Client: The target is a PhyR sigma2 domain-containing protein from Alphaproteobacteria: MSWIDIITNELPRLRLYASAALGSTASGDLAVEAALATIFAQHLPDPPERVVLFRRLDHQARRTSPMPDSEREELLKHVGGFAPVEAAEIVRWGGRALRRSAG
The starting nanobody is: QVQLVESGGGLVQPGGSLRLSCAASGFTFSSYIMTWVRQAPGKGPEWIADIGPGGSVYRDDSTKGRFTISRDNAKNTLYLQMTSLKPEDTALYYCTAFSIRFSRSGDLPDYRGPGTQVTVSS

Predicted starting complex, target first:
């Protein structure tokens, strides 16, 4: 499965999350564009994963979103379909949190 | 007007090599994600590899080590270097260009070329 396939499949959820977090479709779509640009500016992760898409998107959105972390976390569960641990890790993106083991 | 034109296909013997080209115009090539896909008669499309604007590559394992995707942003051209060709590589090979910028209709445009035929036969 290519990165294009996973982006295409997730695009409605990415847009919905971003527009809700940022308050408009226009600002949300800019965040989606910025997140995709970041992913493709670097070495592409293998395999493609939807959590990577939302992680990069939340990184963009958090810069200007009026929503606190806890509300974006709920939005990720509701809109993104993430388990609570996944949603929390997406919001707390700081590099090293991405390598956290369950143990 | 967006155009993608593949070339370099043809008839080649097993074990041979080919270099496919995809010439692009009508968009900012250096900002698009480029892809090679192939389709054999009676089969669905088979993804080969993606290459990002900065040259990052993600490729399918089935052709790993035999096929190499590359791009020359100065020439607006995408390449697929194929080596150790086998009869099962016989297919129509085409490129696609994927935008990460939303169009006015709210989608991410995805363009496709008409393809170039590769036939591997003894």
């Amino acid at each position: 499965m290519s990165w294009i396939d996973i982006i295409t499949n997730e695009l409605p959820r990415l847009r919905l999350y971003a527009s809700a977090a940022l308050g408009s479709t226009a600002s949300g779509d800019l965040a989606v564009e910025a997140a995709l640009a970041t992913i493709f500016a670097q070495h592409l992760p293998d395999p493609p994963e939807r959590v990577v898409l939302f992680r990069r998107l939340d990184h963009q959105a958090r810069r200007t979103s009026p929503m606190p972390d806890s509300e974006r976390e709920e939005l990720l569960k509701h809109v993104g379909g993430f388990a609570p641990v996944e949603a929390a890790e997406i919001v707390r993106w700081g590099g090293r949190a991405l390598r956290r083991s369950a143990g | 007007q967006v155009q993608l034109v593949e070339s370099g296909g043809g008839l080649v013997q097993p074990g041979g090599s080919l270099r496919l080209s995809c010439a692009a115009s009508g968009f900012t090539f250096s900002s698009y994600i480029m892809t090679w896909v192939r389709q054999a008669p009676g089969k669905g499309p088979e993804w080969i590899a993606d290459i990002g604007p900065g040259g990052s590559v993600y490729r399918d394992d089935s052709t790993k080590g035999r096929f190499t995707i590359s791009r020359d942003n100065a020439k607006n051209t995408l390449y697929l270097q194929m080596t150790s060709l086998k009869p099962e590589d016989t297919a129509l090979y085409y490129c696609t260009a994927f935008s990460i910028r939303f169009s006015r209709s709210g989608d991410l445009p995805d363009y496709r070329g008409p393809g170039t035929q590769v036939t591997v036969s003894s």

Consultant: Every structure and binding outcome here comes from prediction, not measurement.

Client: Numbering each chain sequentially, is the binder mutant p.Leu108Met an improvement over the start?

Consultant: Yes, a predicted improvement, and it becomes the reference, the design that later mutants build on. In CDR3, Leu108 rests against target Leu11. Methionine keeps that contact and also reaches target Leu36, so the gain may come from covering more hydrophobic helix surface.

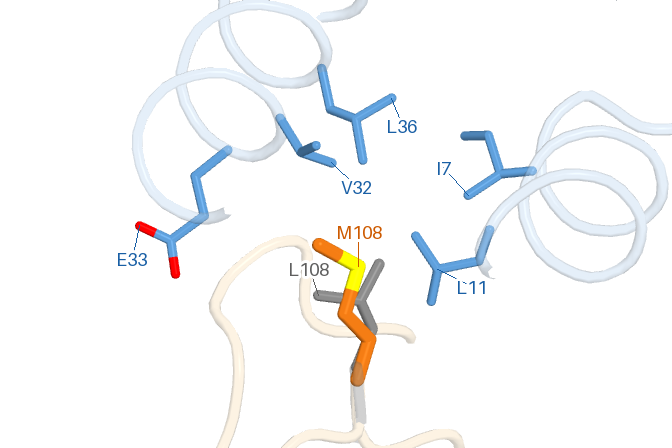
The p.Leu108Met site near target Leu11 and Leu36, with the old side chain gray, the new one orange and target residues blue. Only one of the repeated predictions is pictured each time, with dashes for its possible hydrogen bonds; the text goes by what most predictions agree on, which may be fewer bonds.

Client: Does p.Asp50His/p.Val57Trp/p.Phe98Leu leave binding better or worse than the reference?

Consultant: Far worse, by prediction. In CDR2, Asp50 meets target Ser2 and hydrogen-bonds to the Trp3 backbone, while Val57 grazes target Leu44. In CDR3, Phe98 covers target Ile4 and Ile7. The mutant cannot be placed reliably, and no single mutation can be blamed.

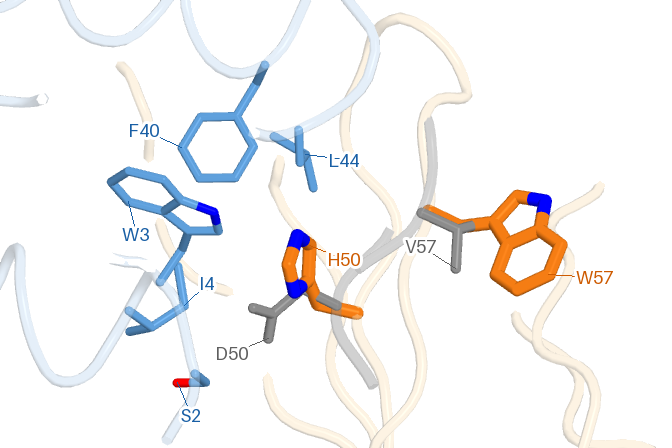
The p.Asp50His/p.Val57Trp mutations laid onto the reference pose, near target Ser2, Trp3 and Leu44.

Client: Does p.Gly52Gln/p.Ser56Ala/p.Tyr58Val affect binding?

Consultant: It seems to: predicted binding weakens sharply. In CDR2, Gly52 skims target Phe40, Ser56 hydrogen-bonds to the target backbone at Phe40 and Gln42, and Tyr58 lies against target Trp3, Leu44, Asp46 and Pro48. No dependable pose emerges, but losing the serine hydroxyl and a broad aromatic ring could both be costly.

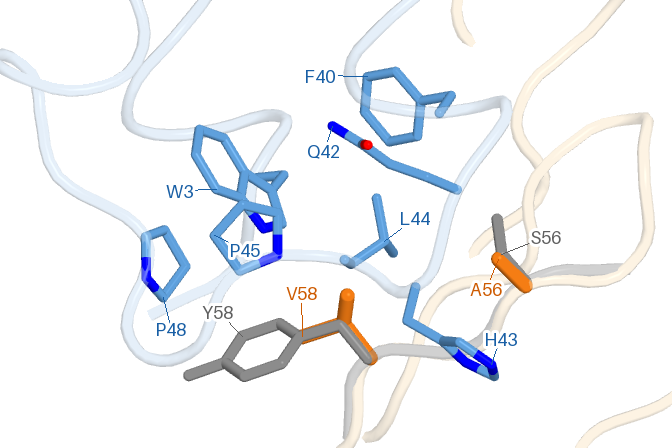
The p.Ser56Ala/p.Tyr58Val mutations laid onto the reference pose, near target Trp3, Phe40, Gln42 and Leu44.

Client: Is p.Ile100Leu/p.Arg101Tyr/p.Met108Leu an improvement?

Consultant: No, it is computed to be a large step backward. In CDR3, Ile100 sits on target Leu36, Ala37 and Phe40, Arg101 on target Glu33, and Met108 on target Leu11 and Leu36. The mutations reshape two hydrophobic side chains and remove a positive charge beside a glutamate. With the new pose uncertain, their separate effects are unclear.

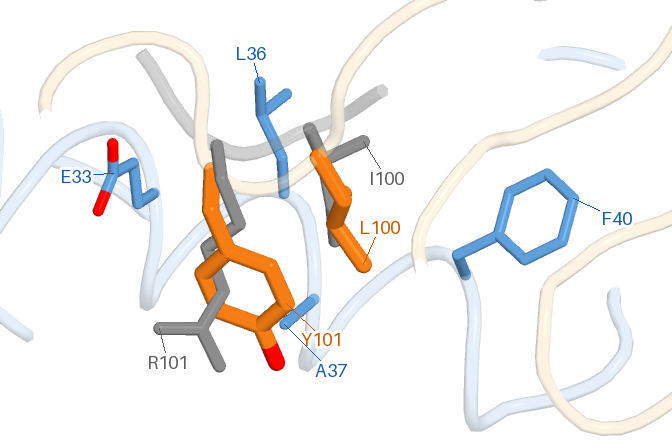
The p.Ile100Leu/p.Arg101Tyr sites beside target Glu33, Leu36, Ala37 and Phe40.

Client: Tell me whether p.Ser56Asn leaves binding better or worse.

Consultant: Neither; predicted binding looks about equal, so the reference keeps serine. Ser56 hydrogen-bonds to the backbone of target Phe40 and Gln42, whereas asparagine bonds to that of Phe40 and Ala41. One small polar group apparently stands in for another.

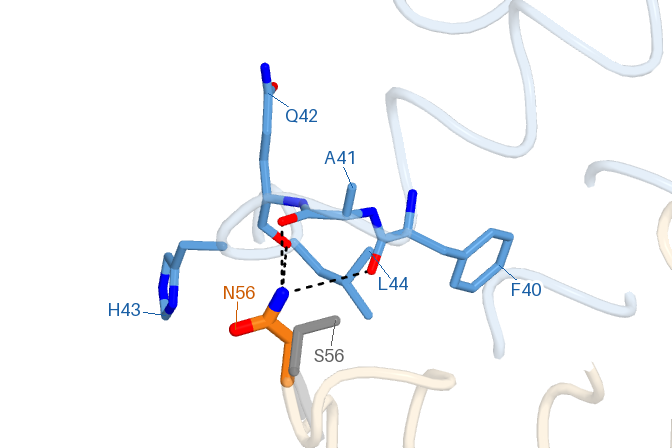
The p.Ser56Asn site beside target Phe40, Ala41 and Gln42.

Client: Does p.Ser56Tyr/p.Ile100Trp/p.Arg101Glu change how the nanobody binds?

Consultant: It seems to: modelled binding is much weaker. Tyrosine replaces the serine that bonds to the target backbone, tryptophan adds bulk where Ile100 meets target Leu36, Ala37 and Phe40, and Glu101 puts a negative charge by target Glu33. Crowding and repulsion are plausible, though there is no trustworthy pose to show either.

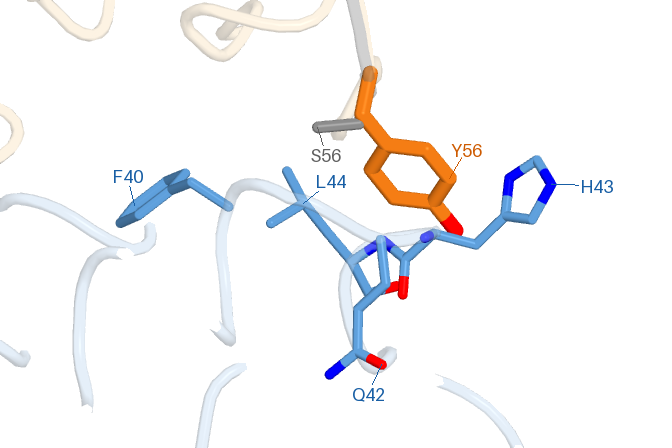
The p.Ser56Tyr mutation laid onto the reference pose, near target Phe40, Gln42 and His43.

Client: Is p.Ile33Val/p.Phe102Ile/p.Asp110Asn an improvement over the reference?

Consultant: Yes, it is predicted to bind better, and all three mutations enter the reference. In CDR1, Val33 keeps target Phe40 but gives up Ile4. In CDR3, Ile102 retains phenylalanine's contacts with target Leu11, Arg15, Asp29, Val32 and Glu33, including a hydrogen bond from its own backbone to Glu33, so a ring seems unnecessary. Binder residue 110 still only brushes target Ile4.

Elsewhere, binder Tyr58 trades packing against target Leu44 for packing and a backbone bond at Ile39. Binder Asp50 loses its bond to target Trp3, and Ser56 now leans on target Gln42 instead of bonding to it. The credit cannot be assigned to one mutation.

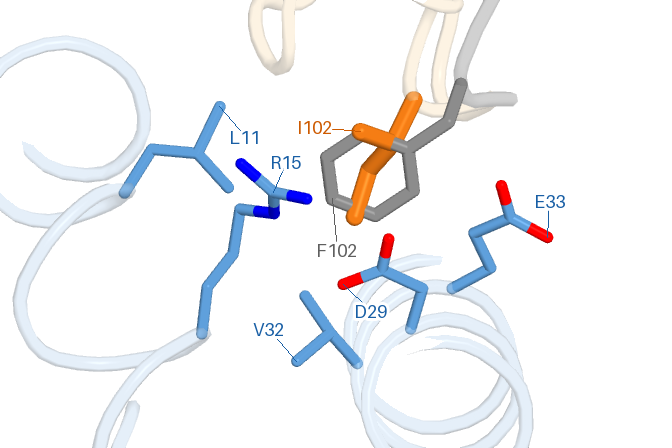
The p.Phe102Ile site among target Leu11, Arg15, Asp29, Val32 and Glu33.

Client: Is binding better or worse with p.Thr35Ser/p.Gly54Met/p.Tyr58Thr?

Consultant: Much worse, in the prediction. Thr35 in CDR1 hardly reaches target Ile4, and Gly54 in CDR2 only skims target Phe40 and Ala41. Binder Tyr58, however, nestles against target Trp3, Ile39, Phe40 and His43 and hydrogen-bonds to the backbone of Ile39 and Leu44. Threonine is probably too short to do that, although the mutant has no reliable pose and the other mutations may contribute.

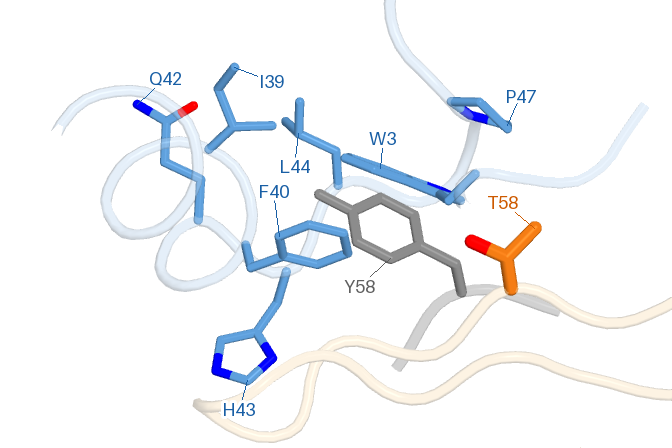
The p.Tyr58Thr site among target Trp3, Ile39, Phe40, His43 and Leu44.

Client: Tell me whether p.Gly54Trp/p.Phe98Val/p.Gly106Trp affects binding.

Consultant: It seems to: expected binding falls steeply. Binder Gly54 lies at the edge of target Phe40 and Ala41, and Gly106, in CDR3, at the edge of target Leu11 and Arg15. Tryptophans may not fit there, while Val98 offers target Ile4 and Ile7 less surface than phenylalanine. The modelled complex is too uncertain to distinguish these explanations.

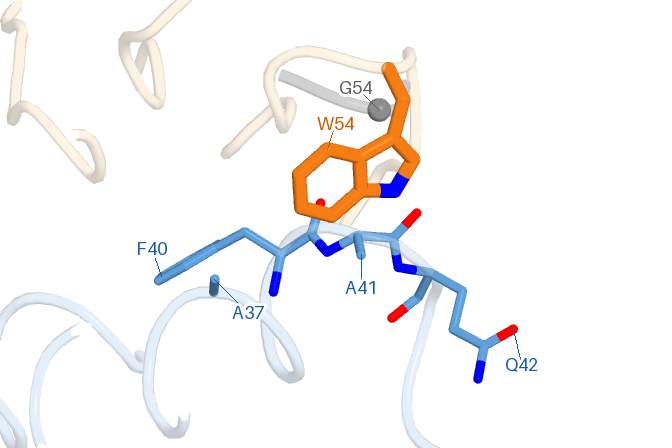
The p.Gly54Trp mutation laid onto the reference pose, near target Ala37, Phe40 and Ala41.

Client: Is p.Gly106Tyr alone an improvement?

Consultant: No, it is a large predicted step backward. Tyrosine presses against target Arg15, which glycine only grazes, but binder Arg101 loses target Glu33 and binder Ile102 loses target Leu11. Glycine's small size or backbone freedom probably lets CDR3 settle, so a new contact here comes at its neighbours' expense.

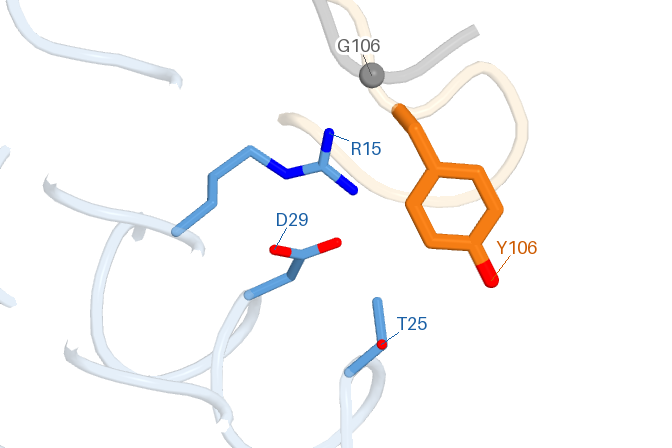
The p.Gly106Tyr site near target Arg15, Thr25 and Asp29.

Client: Does p.Ile100Tyr leave binding better or worse?

Consultant: Worse, as modelled. In this reference Ile100 touches target Ala37 and Phe40, and tyrosine adds Leu36. Binder Ser56 also gains target His43, but binder Tyr58 loses its packing against target Ile39, Phe40 and His43. The larger ring may disturb the way CDR2 and CDR3 share the surface around Phe40.

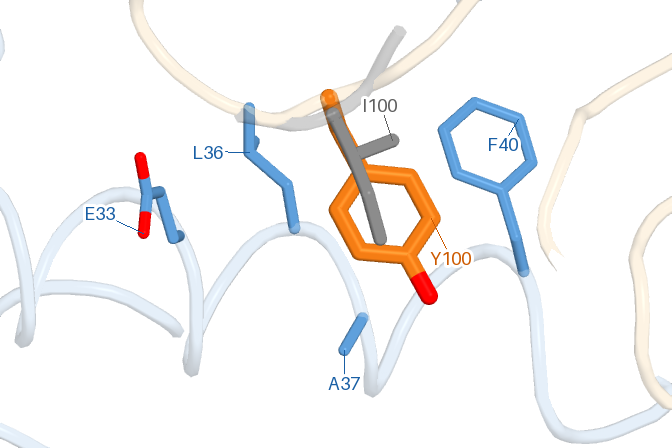
The p.Ile100Tyr site beside target Leu36, Ala37 and Phe40.

Client: Does p.Tyr58Ala/p.Phe98Leu/p.Ile102Gln affect binding?

Consultant: It seems to: computed binding weakens greatly. Ala58 lacks the ring and hydroxyl that engage the target around Trp3 and Ile39, Leu98 removes the ring over target Ile4 and Ile7, and Gln102 brings a polar amide to target Leu11 and Val32. Each could erode hydrophobic packing, but no convincing pose is available to confirm it.

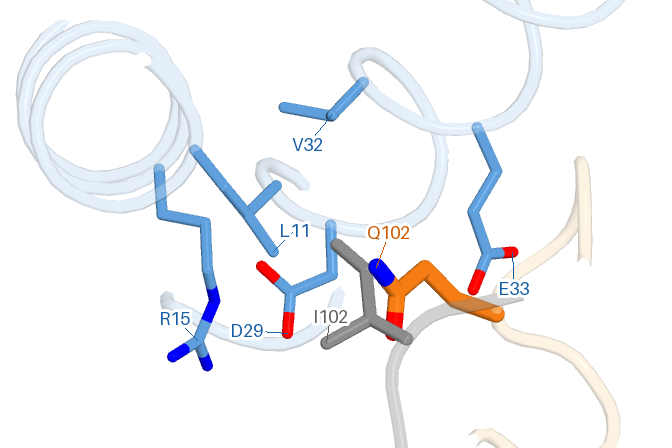
The p.Ile102Gln mutation laid onto the reference pose, near target Leu11, Arg15, Val32 and Glu33.

Client: Does p.Tyr58Phe/p.Ile102Tyr/p.Asp107Arg improve on the reference?

Consultant: No, the prediction is a major step backward. Phe58 has no hydroxyl to offer the target backbone, and Tyr102 is larger and more polar than the isoleucine beside target Val32. In CDR3, Asp107 scarcely meets target Leu11, but arginine reverses its charge. The mutant's placement is unresolved, so the cause stays open.

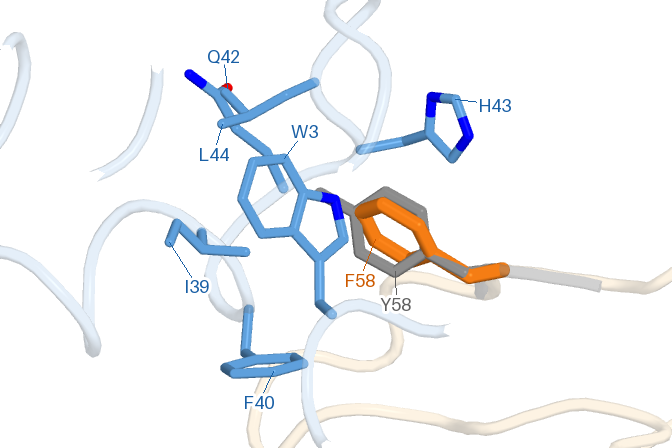
The p.Tyr58Phe mutation laid onto the reference pose, near target Trp3, Ile39 and Leu44.

Client: Is binding better or worse with p.Tyr58Phe/p.Gly106Leu/p.Asp107Glu?

Consultant: Far worse, by prediction. The pose shifts, and Phe58 keeps only target Trp3, losing tyrosine's bonds to the Ile39 and Leu44 backbone. Leu106 meets target Arg15, while Glu107 finds no steady partner. Binder Ser56, Phe98 and Arg101 lose target Gln42, Ile7 and Glu33, respectively. The missing hydroxyl may matter, but the resemblance to p.Gly106Tyr suggests that replacing the glycine could be enough.

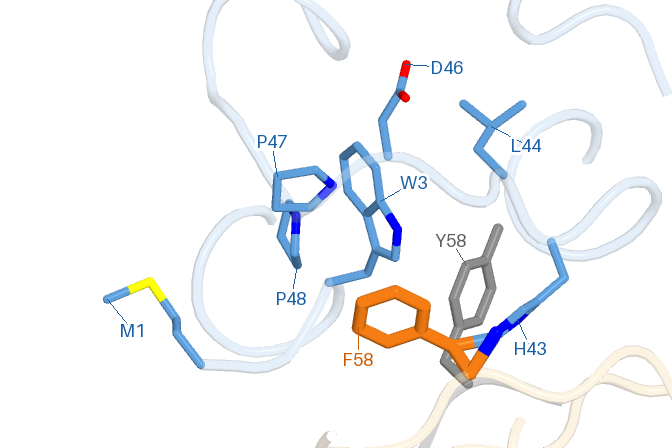
The p.Tyr58Phe site near target Trp3, His43, Leu44 and Pro48.

Client: Does p.Ser56Lys/p.Arg101Leu/p.Asn110Met affect binding?

Consultant: It seems to: predicted binding weakens. Lys56 lies along target Phe40, Gln42 and His43, exchanging serine's bond to the Phe40 backbone for one to His43. Meanwhile binder Tyr58 loses target His43 and its bond to the Leu44 backbone. Leu101 still touches target Glu33 but cannot complement its charge, and Met110 remains marginal to target Ile4. Either the lost charge or the disturbed tyrosine could explain the decline.

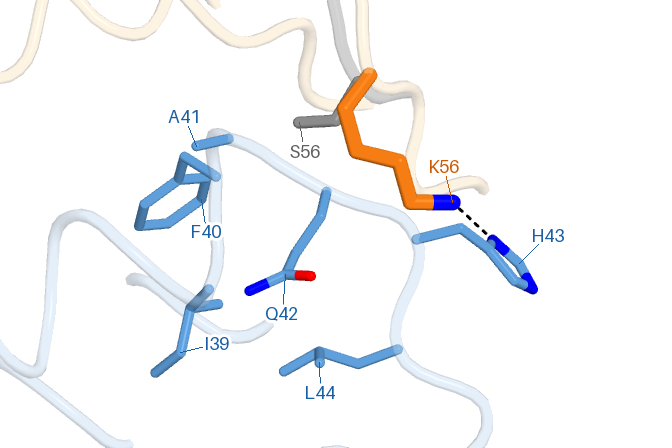
The p.Ser56Lys site beside target Phe40, Gln42 and His43.

Client: Is p.Ser56Ile/p.Met108Leu/p.Asn110Arg an improvement?

Consultant: Yes, a predicted improvement, and it becomes the reference. Ile56 gives up serine's bond to the target backbone but covers Phe40, Gln42 and now His43. Leu108 reaches target Leu11 and Leu36 just as methionine does, and Arg110 lightly touches target Ile4 and Thr8. The backbone of binder Val57 gains a hydrogen bond to target His43, and binder Asp50 gains contact with target Ile4. A snugger CDR2 is a plausible reason, though no mutant isolates it.

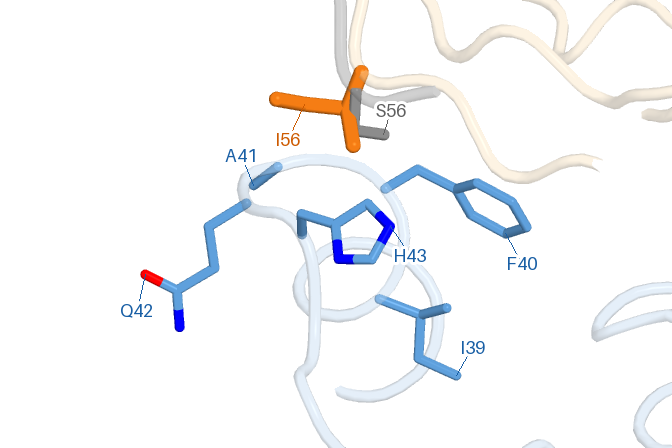
The p.Ser56Ile site beside target Phe40, Gln42 and His43.

Client: Which design ranks best overall?

Consultant: That one, with a confidently modelled interface and far better predicted binding than the start. It carries p.Ile33Val/p.Ser56Ile/p.Phe102Ile/p.Asp110Arg, with position 108 back to leucine: QVQLVESGGGLVQPGGSLRLSCAASGFTFSSYVMTWVRQAPGKGPEWIADIGPGGIVYRDDSTKGRFTISRDNAKNTLYLQMTSLKPEDTALYYCTAFSIRISRSGDLPRYRGPGTQVTVSS

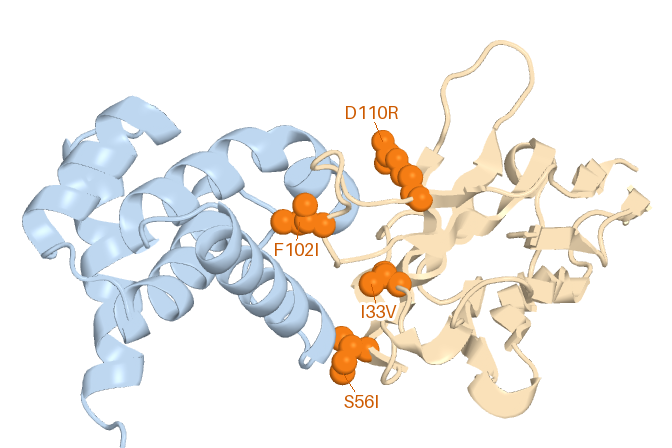
The whole final complex, with the target pale blue, the binder pale orange and side chains that differ from the start as orange spheres.

Client: What does this target want from a binder?

Consultant: The predictions favor hydrophobic coverage of its helices, mostly by medium-sized side chains. Binder Val33, Ile56 and Ile100 gather around target Phe40, and Phe98 covers target Ile4 and Ile7. Binder Ile102 sits by target Val32, and leucine or methionine at 108 spans target Leu11 and Leu36.

They also favor well-placed polar groups: tyrosine at 58, packing by target Trp3 while bonding to the Ile39 and Leu44 backbone, and arginine at 101, which forms a salt bridge with target Glu33 in the final model. The binder's backbone adds bonds from 57 to target His43 and from 102 to target Glu33.

They disfavor bulk at binder Gly106 and a large aromatic at 100, each supported by a single mutation. Replacing Tyr58, Phe98 or Arg101, or enlarging Gly52 or Gly54, also looks unfavorable, though only combined mutants support that. Above all, they disfavor gaining a local contact at the cost of those that the surrounding loops already make.